Scientist: The target is a bacterial polymerase beta nucleotidyltransferase domain-containing protein: MVYTIDELREFIEPIARKYRLRAVYLFGSYARNNATDSSDVDILVDREGSVIRSMFDMGGLYADLCDNIGREVDLVTTQTLEQKSTQERMPWFVDNLQKEKVKIYEQR

The starting binder is a nanobody of 116 residues: QLQLVESGGGLVQAGGSMRLSCAASGSLSGYLVGWHRQAPGKQRELVAAILGDDLYYDDSVKGRFTISRDNTKNTVYLQMNSLKVEDTAVYYCARYDDDVAMRAYWGQGTQVTVSS

Predicted structure:
């Protein structure tokens, strides 16, 4: 089954509020509108000002997303995307993600 | 493909002890490895995790559960003591890859049932 972006927003929004994420974006096949039944859900989070303090909190966030969506997730943070090492190692990934990302949640 | 296999679950009386094992087909060294559990009708929750020398425990299990790692066997353990009926759940091991994208590799789970 292929989710709509509105369905993904409904699954993700309560988790984004729980962790006080600043913003959440989709990227990858769902953002490009070419997802299939086997596609992972690719999620970029902006955790600035959030309750996340450690990799253990990131693990909790990851597990909540997987459980609520019912699909495998690839989770990227804006912090990781902005690291020089990431940009040097994976320039096409960074460039494509920035071009295709779709904002689905924003804290005000 | 990394494979994780949990073992050691079963039926145990309240107050008893049980040790779960998570054997990996690849290295667990340097990765965040977590034990999660899912009770009937509830969401999966992180119970304990290990990353290097750092340990995490959920408040509901502190002082009763101990996570440990044997890198020579690519195995992570969960020692569960003073078990309670509310500890009844399927326990899952996860290794989190944390390169650019975070992704978990999950085992199939092992049932732990605590009888009163």
């Amino acid at each position: 089954m292929v989710y709509t972006i509105d369905e993904l927003r409904e699954f993700i929004e309560p988790i984004a509020r729980k962790y006080r994420l600043r913003a959440v974006y989709l990227f990858g096949s769902y953002a490009r509108n070419n997802a299939t039944d086997s596609s992972d859900v690719d999620i970029l989070v902006d955790r600035e000002g959030s309750v996340i303090r450690s990799m253990f909190d990131m693990g909790g966030l990851y597990a909540d997303l997987c459980d609520n969506i019912g699909r495998e997730v690839d989770l990227v943070t804006t912090q990781t995307l902005e690291q020089k090492s990431t940009q040097e190692r994976m320039p096409w990934f960074v460039d494509n993600l920035q071009k295709e990302k779709v904002k689905i949640y924003e804290q005000r | 493909q990394l494979q994780l296999v949990e073992s050691g679950g079963g039926l145990v009386q309240a107050g008893g002890s049980m040790r779960l094992s998570c054997a990996a087909s690849g290295s667990l060294s340097g990765y965040l490895v977590g034990w999660h559990r899912q009770a009937p009708g509830k969401q999966r929750e992180l119970v304990a995790a290990i990353l290097g020398d750092d340990l995490y425990y959920d408040d509901s299990v502190k002082g009763r559960f101990t996570i440990s790692r044997d890198n020579t066997k690519n195995t992570v353990y969960l020692q569960m003591n003073s078990l309670k009926v509310e500890d009844t759940a399927v326990y899952y091991c996860a290794r989190y890859d944390d390169d650019v994208a975070m992704r978990a590799y999950w085992g199939q789970g092992t049932q732990v049932t605590v009888s009163s």

Where do they meet?

Colleague: The structures and binding outcomes here are all computed, not measured. Numbering runs sequentially along each chain, with no antibody scheme. The site includes a helical stretch of the target bearing M55, F56, G59 and Y62, a strand from V73 to V76 with acidic D40 and E72 nearby, and a patch around T86, R89, M90 and F93. The binder's CDR1 and CDR2 loops cover M55 and F56, while CDR3 reaches across the site.

Scientist: Binder A101, in CDR3, just grazes target D74, L75 and V76. Would A101S make a stronger or a weaker candidate?

Colleague: Far weaker, by prediction. The binder has no reliable placement, so there are no new contacts to read. Perhaps a hydroxyl so near the strand sheds water without finding a partner. The starting design remains the parent sequence.

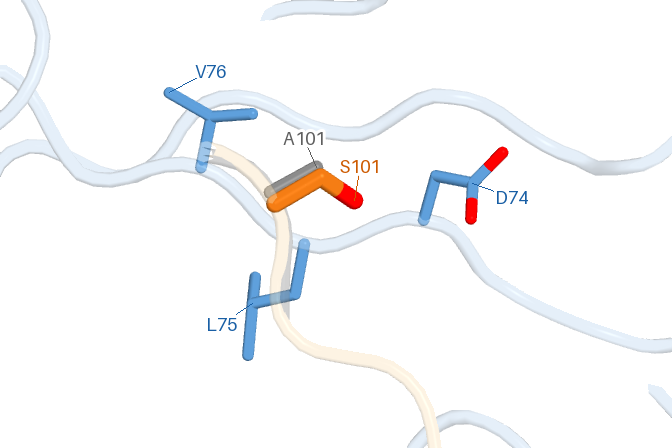
Binder swap A101S beside target D74, L75 and V76, with the old side chain gray, the new one orange and target residues blue. Throughout, dashed lines are the polar contacts of just the one model drawn; some don't hold up in repeat predictions, and the text doesn't count them.

Scientist: Binder L51 in CDR2 rests on target M55 and F56, and V100 in CDR3 on target T86, M90 and F93. How's binding affected by L51E with V100F?

Colleague: Very negatively, in the prediction, and no convincing complex forms. A charge beside nonpolar residues could be costly, as could a ring in valine's space, but the pair doesn't separate them. Neither is kept.

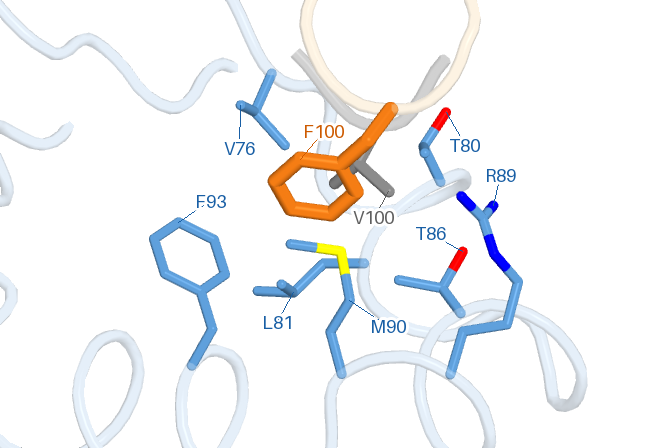
Binder swap V100F among target residues including T86, M90 and F93.

Scientist: Binder L32 in CDR1 also lies against target M55 and F56. With L32F, plus V100E at the target's M90 patch, does the candidate bind more tightly than the parent sequence?

Colleague: No, predicted binding is much weaker, again without a dependable pose. I suspect glutamate suits that largely nonpolar patch poorly, though this candidate alone can't assign blame.

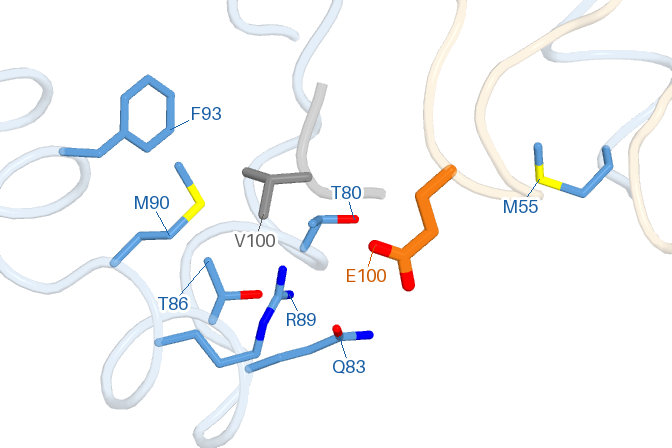
Binder swap V100E, laid onto the parent's pose, near target T86, R89, M90 and F93.

Scientist: Binder Y56 in CDR2 touches target F56. Pair Y56F with V100S, replacing the valine against target M90 and F93, and pick the word: stronger or weaker?

Colleague: Weaker, by a wide computed margin, and the docking is uncertain. Serine would offer the patch less nonpolar surface. All three pairs that remove V100 fare badly, which suggests the valine matters without isolating it.

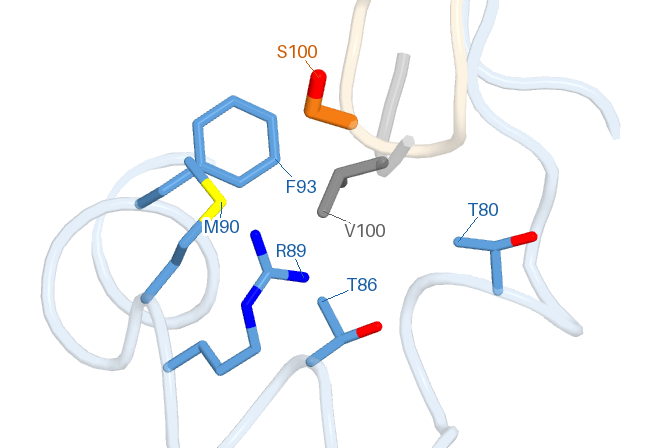
Binder swap V100S, laid onto the parent's pose, near target T80, T86, M90 and F93.

Scientist: Binder L32 contacts target M55 and F56, and D98 in CDR3 contacts target M55. Would L32F with D98Y be a stronger or a weaker candidate?

Colleague: Stronger, the prediction suggests, so this becomes the parent sequence. Binder F32 keeps both contacts and also reaches target G59, while Y98 lies against M55. Glycine leaves room for a ring to approach the helix, and tyrosine plausibly suits methionine better than a carboxylate does. Either swap could supply the gain. Since F32 is acceptable here, V100E looks the likelier culprit earlier.

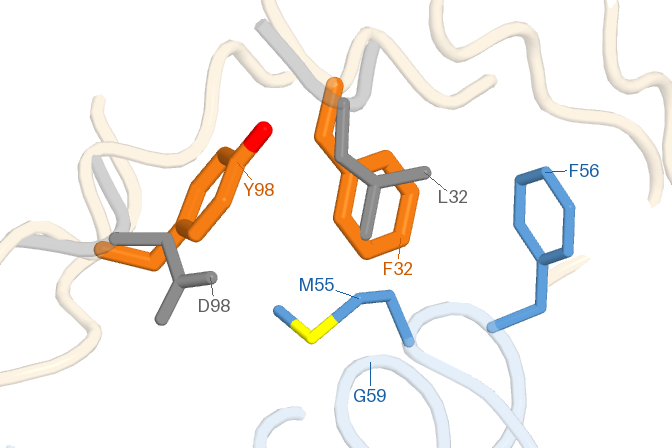
Binder swaps L32F and D98Y with target M55, F56 and G59.

Scientist: Binder L55 in CDR2 only brushes target F56. How's binding affected by L55K?

Colleague: It isn't, really, as modelled, so the parent sequence stays. The lysine makes no lasting contact. Target G59 gains binder L46 and loses F32, and binder L51 leaves target M55 and F56. Position 55 seems peripheral enough to accept a charge.

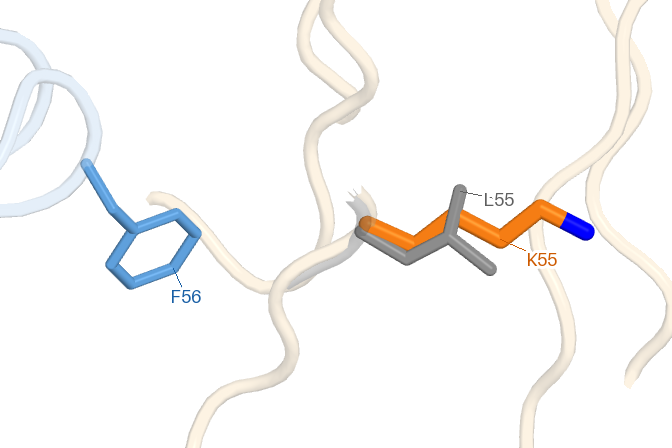
Binder swap L55K near target F56.

Scientist: Its neighbour, binder D54, sits against target F56. Does D54V bind more tightly than the parent sequence?

Colleague: No, binding is expected to be weaker. Valine still touches F56, so the contacts don't explain the loss. Aspartate may help the CDR2 turn hold a shape that a branched side chain disfavors. D54 stays.

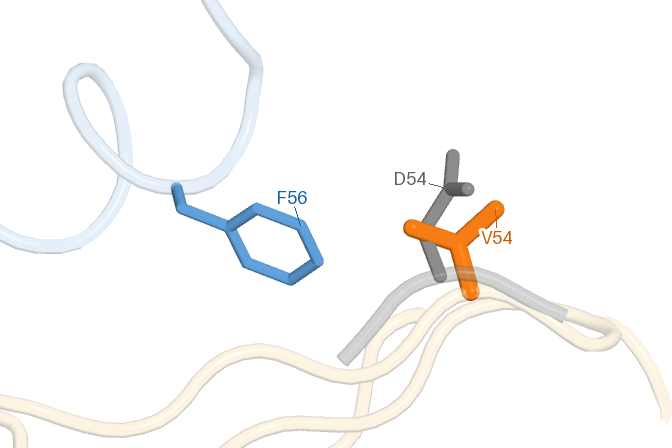
Binder swap D54V beside target F56.

Scientist: Binder A104 in CDR3 nestles against target Y62 and hydrogen bonds to it through the backbone. Which word fits A104G, stronger or weaker?

Colleague: Weaker, as computed. Glycine keeps the hydrogen bond but loses the packing, and a new contact between binder W106 and target A63 apparently doesn't compensate. Alanine's methyl probably both covers the ring and limits the loop's flexibility.

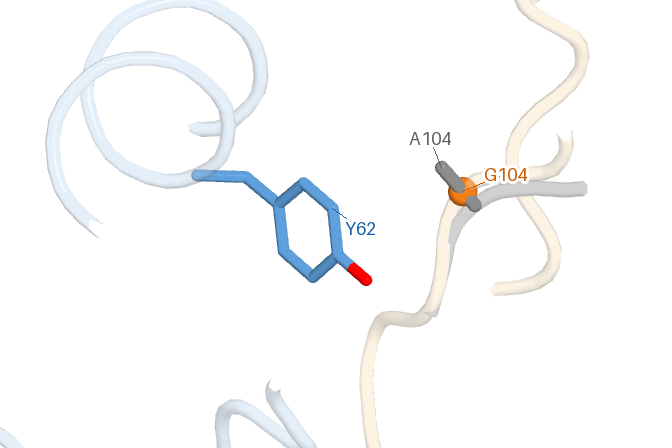
Binder swap A104G beside target Y62.

Scientist: Binder F32 covers target M55, F56 and G59. Would F32Y be a stronger or a weaker candidate?

Colleague: Weaker, according to the prediction. Tyrosine keeps those contacts and even adds a hydrogen bond to the backbone of target F56. Removing its hydroxyl from water may cost more than that bond returns. The parent sequence retains phenylalanine.

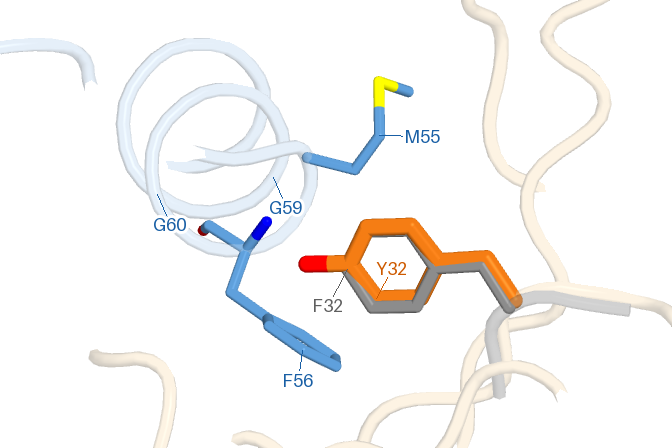
Binder swap F32Y with target M55, F56, G59 and G60.

Scientist: Back to binder L51, against target M55 and F56. How's binding affected by L51K alone?

Colleague: Negatively, as modelled. Lysine finds no stable contact with the target. Lost packing may not be the whole reason, because the L55K candidate loses those same contacts without evident harm. A charge at this position may itself be unwelcome, which would also fit the pair containing L51E.

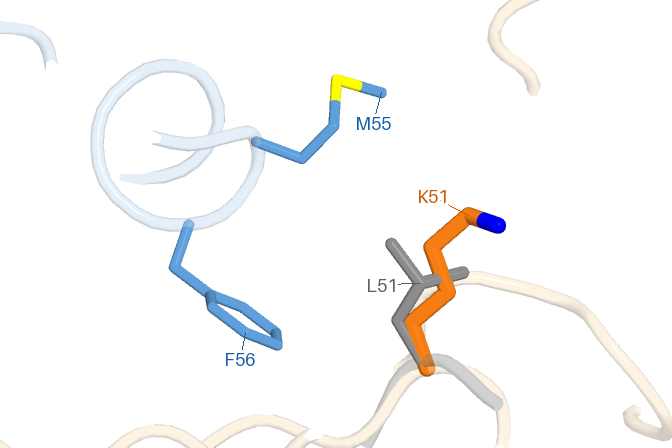
Binder swap L51K near target M55 and F56.

Scientist: Binder Y96 in CDR3 lies over target G59 and Y62. Does Y96R bind more tightly than the parent sequence?

Colleague: No, predicted binding is far weaker, with no trustworthy arrangement of the two proteins. An aromatic ring probably fills the space above the glycine and alongside Y62 in a way that flexible, charged arginine cannot.

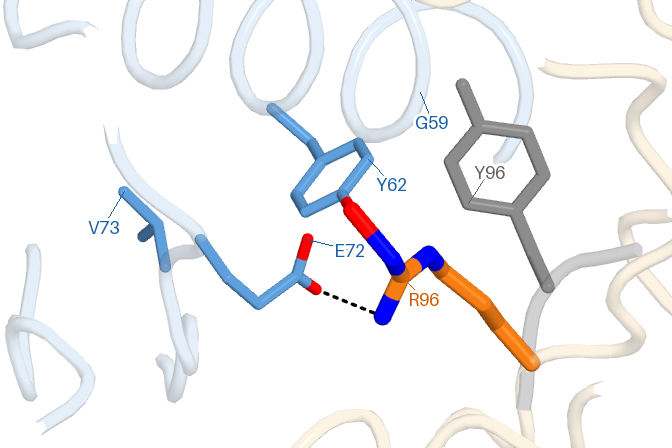
Binder swap Y96R with target G59, Y62, E72 and V73.

Scientist: Binder M102 in CDR3 tucks among target M58, Y62 and L75, with a hydrogen bond between its backbone and that of L75. Stronger or weaker for M102H?

Colleague: Much weaker, by prediction. Histidine keeps all those contacts and adds a backbone hydrogen bond to target Y62. Elsewhere, binder F32 trades target M55 for G60, and binder A49 leaves target F56. In the framework, H36 gains a hydrogen bond to target D67, while R44 switches from D67 to the backbone of target C66. My inference is that a rigid, polar ring fits methionine's nonpolar niche badly and shifts the interface.

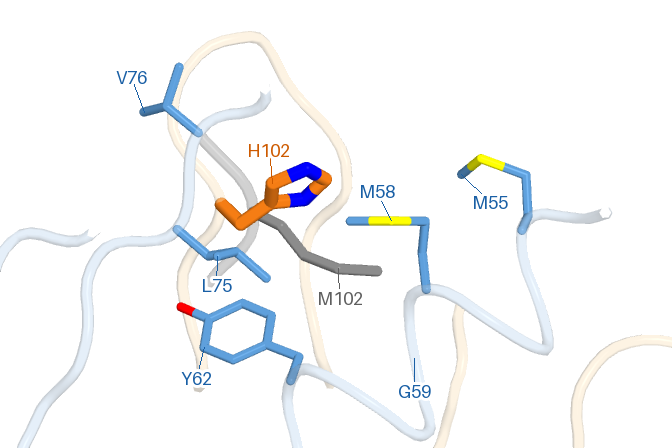
Binder swap M102H among target residues including M58, Y62 and L75.

Scientist: Next along CDR3, R103 forms salt bridges with target D40, E72 and D74. Would R103K be a stronger or a weaker candidate?

Colleague: Weaker, the modelling suggests. Lysine bridges to the same acids, so the contacts alone give no explanation. Arginine's broad guanidinium group may engage several carboxylates with better geometry. It stays in the parent sequence.

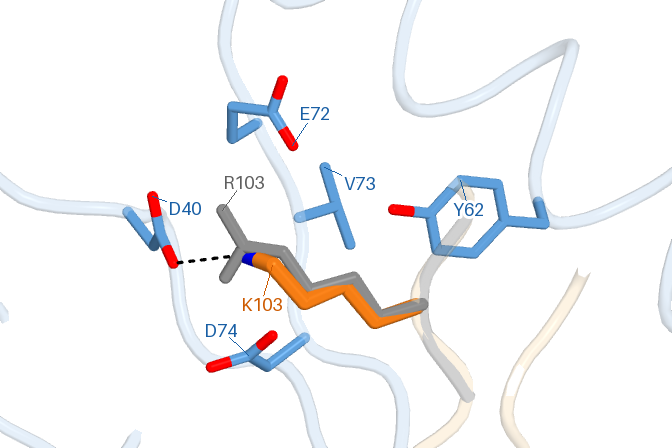
Binder swap R103K with target residues including D40, E72 and D74.

Scientist: Binder V100 now touches target T80, T86, M90 and F93, and A104 has its packing and backbone bond with target Y62. How's binding affected by V100R with A104R?

Colleague: Negatively, in the prediction. Binder R100 keeps only M90 and F93. R104 loses the hydrogen bond, but lies against target Y62 and C66 and forms salt bridges with D67 and E72. Other contacts shift too: binder Y98 gains a hydrogen bond to target T80, for example, while F32 leaves target M55 and the framework loses its bonds to target D67 and N68. The new salt bridges seem not to repay the disruption, though neither swap can be blamed alone.

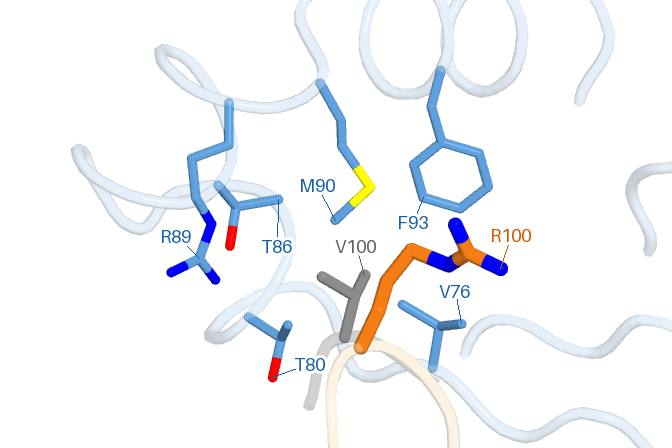
Binder swap V100R among target residues including T80, T86, M90 and F93.

Scientist: Take binder D54, on target F56, and A104, on target Y62. Does D54L with A104L bind more tightly than the parent sequence?

Colleague: No, binding is expected to be far weaker, and no credible pose emerges. Leucine might crowd Y62, and losing the aspartate might hurt as it seems to with D54V. Their shares are unknown, and both are dropped.

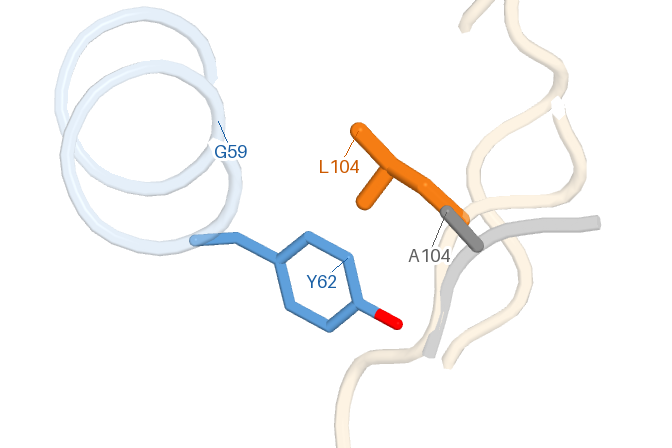
Binder swap A104L beside target G59 and Y62.

Scientist: Binder Y56 still leans on target F56. Pick the word for Y56N: stronger or weaker?

Colleague: Stronger, as predicted, and it becomes the parent sequence. Asparagine still touches target F56. Binder L46, in the framework, gains contact with target G59, while F32 loses it and L51 leaves target M55 and F56. A smaller side chain may let the helix settle more comfortably. But L55K shows the same shifts without a gain, so they don't explain the improvement by themselves.

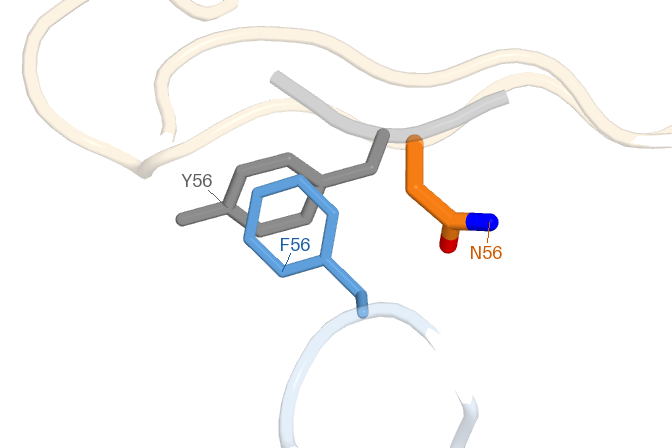
Binder swap Y56N beside target F56.

Scientist: In this parent sequence, binder L55 has no persistent contact with the target. Would L55I be a stronger or a weaker candidate?

Colleague: Neither; the two are predicted to be about equivalent, and leucine stays. Isoleucine also sits clear of the target, which fits a position contributing little to the interface.

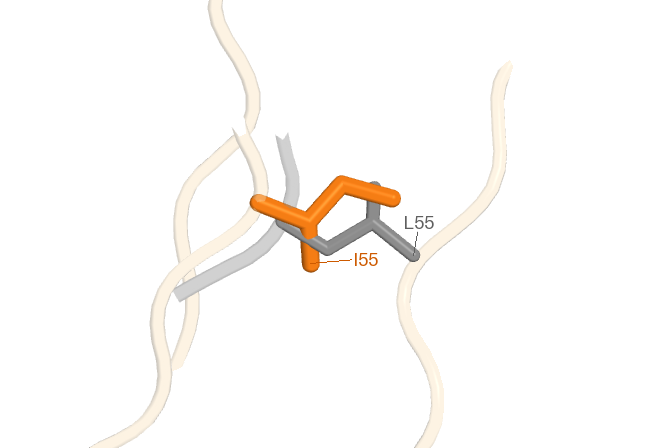
Binder swap L55I, with no target residue close enough to be drawn.

Scientist: Which design is best overall?

Colleague: The one carrying L32F, Y56N and D98Y. It is predicted to bind far better than the start, with moderate confidence in its modelled interface. Its sequence is: QLQLVESGGGLVQAGGSMRLSCAASGSLSGYFVGWHRQAPGKQRELVAAILGDDLNYDDSVKGRFTISRDNTKNTVYLQMNSLKVEDTAVYYCARYDYDVAMRAYWGQGTQVTVSS

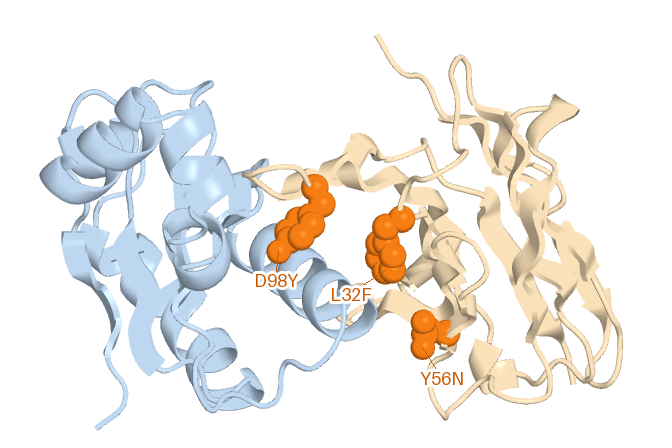
The final complex, with the target pale blue, the binder pale orange and the side chains changed by L32F, Y56N and D98Y as orange spheres.

Scientist: So what does this target want from a binder?

Colleague: The predictions favor aromatic cover for the target's helix, with binder F32 and Y98, introduced together, around target M55 and F56, and binder Y96 over target G59 and Y62. More nonpolar surface isn't always preferred, though. Beside target F56, asparagine does better than tyrosine at binder position 56, and aspartate better than valine at 54.

CDR3 carries much of the interface. There the predictions favor alanine at 101, a flexible nonpolar methionine at 102 among target M58, Y62 and L75, arginine at 103 for the acidic cluster, and alanine at 104 against target Y62. Compact, nonpolar valine also seems preferred at 100, although that evidence comes only from paired swaps.

They disfavor charge at binder positions 51 and 96, an added hydroxyl at 32 or 101, and histidine at 102, while position 55 tolerates both replacements tried. An extra hydrogen bond or salt bridge is no assurance of better predicted binding here, where close nonpolar fit appears to matter more.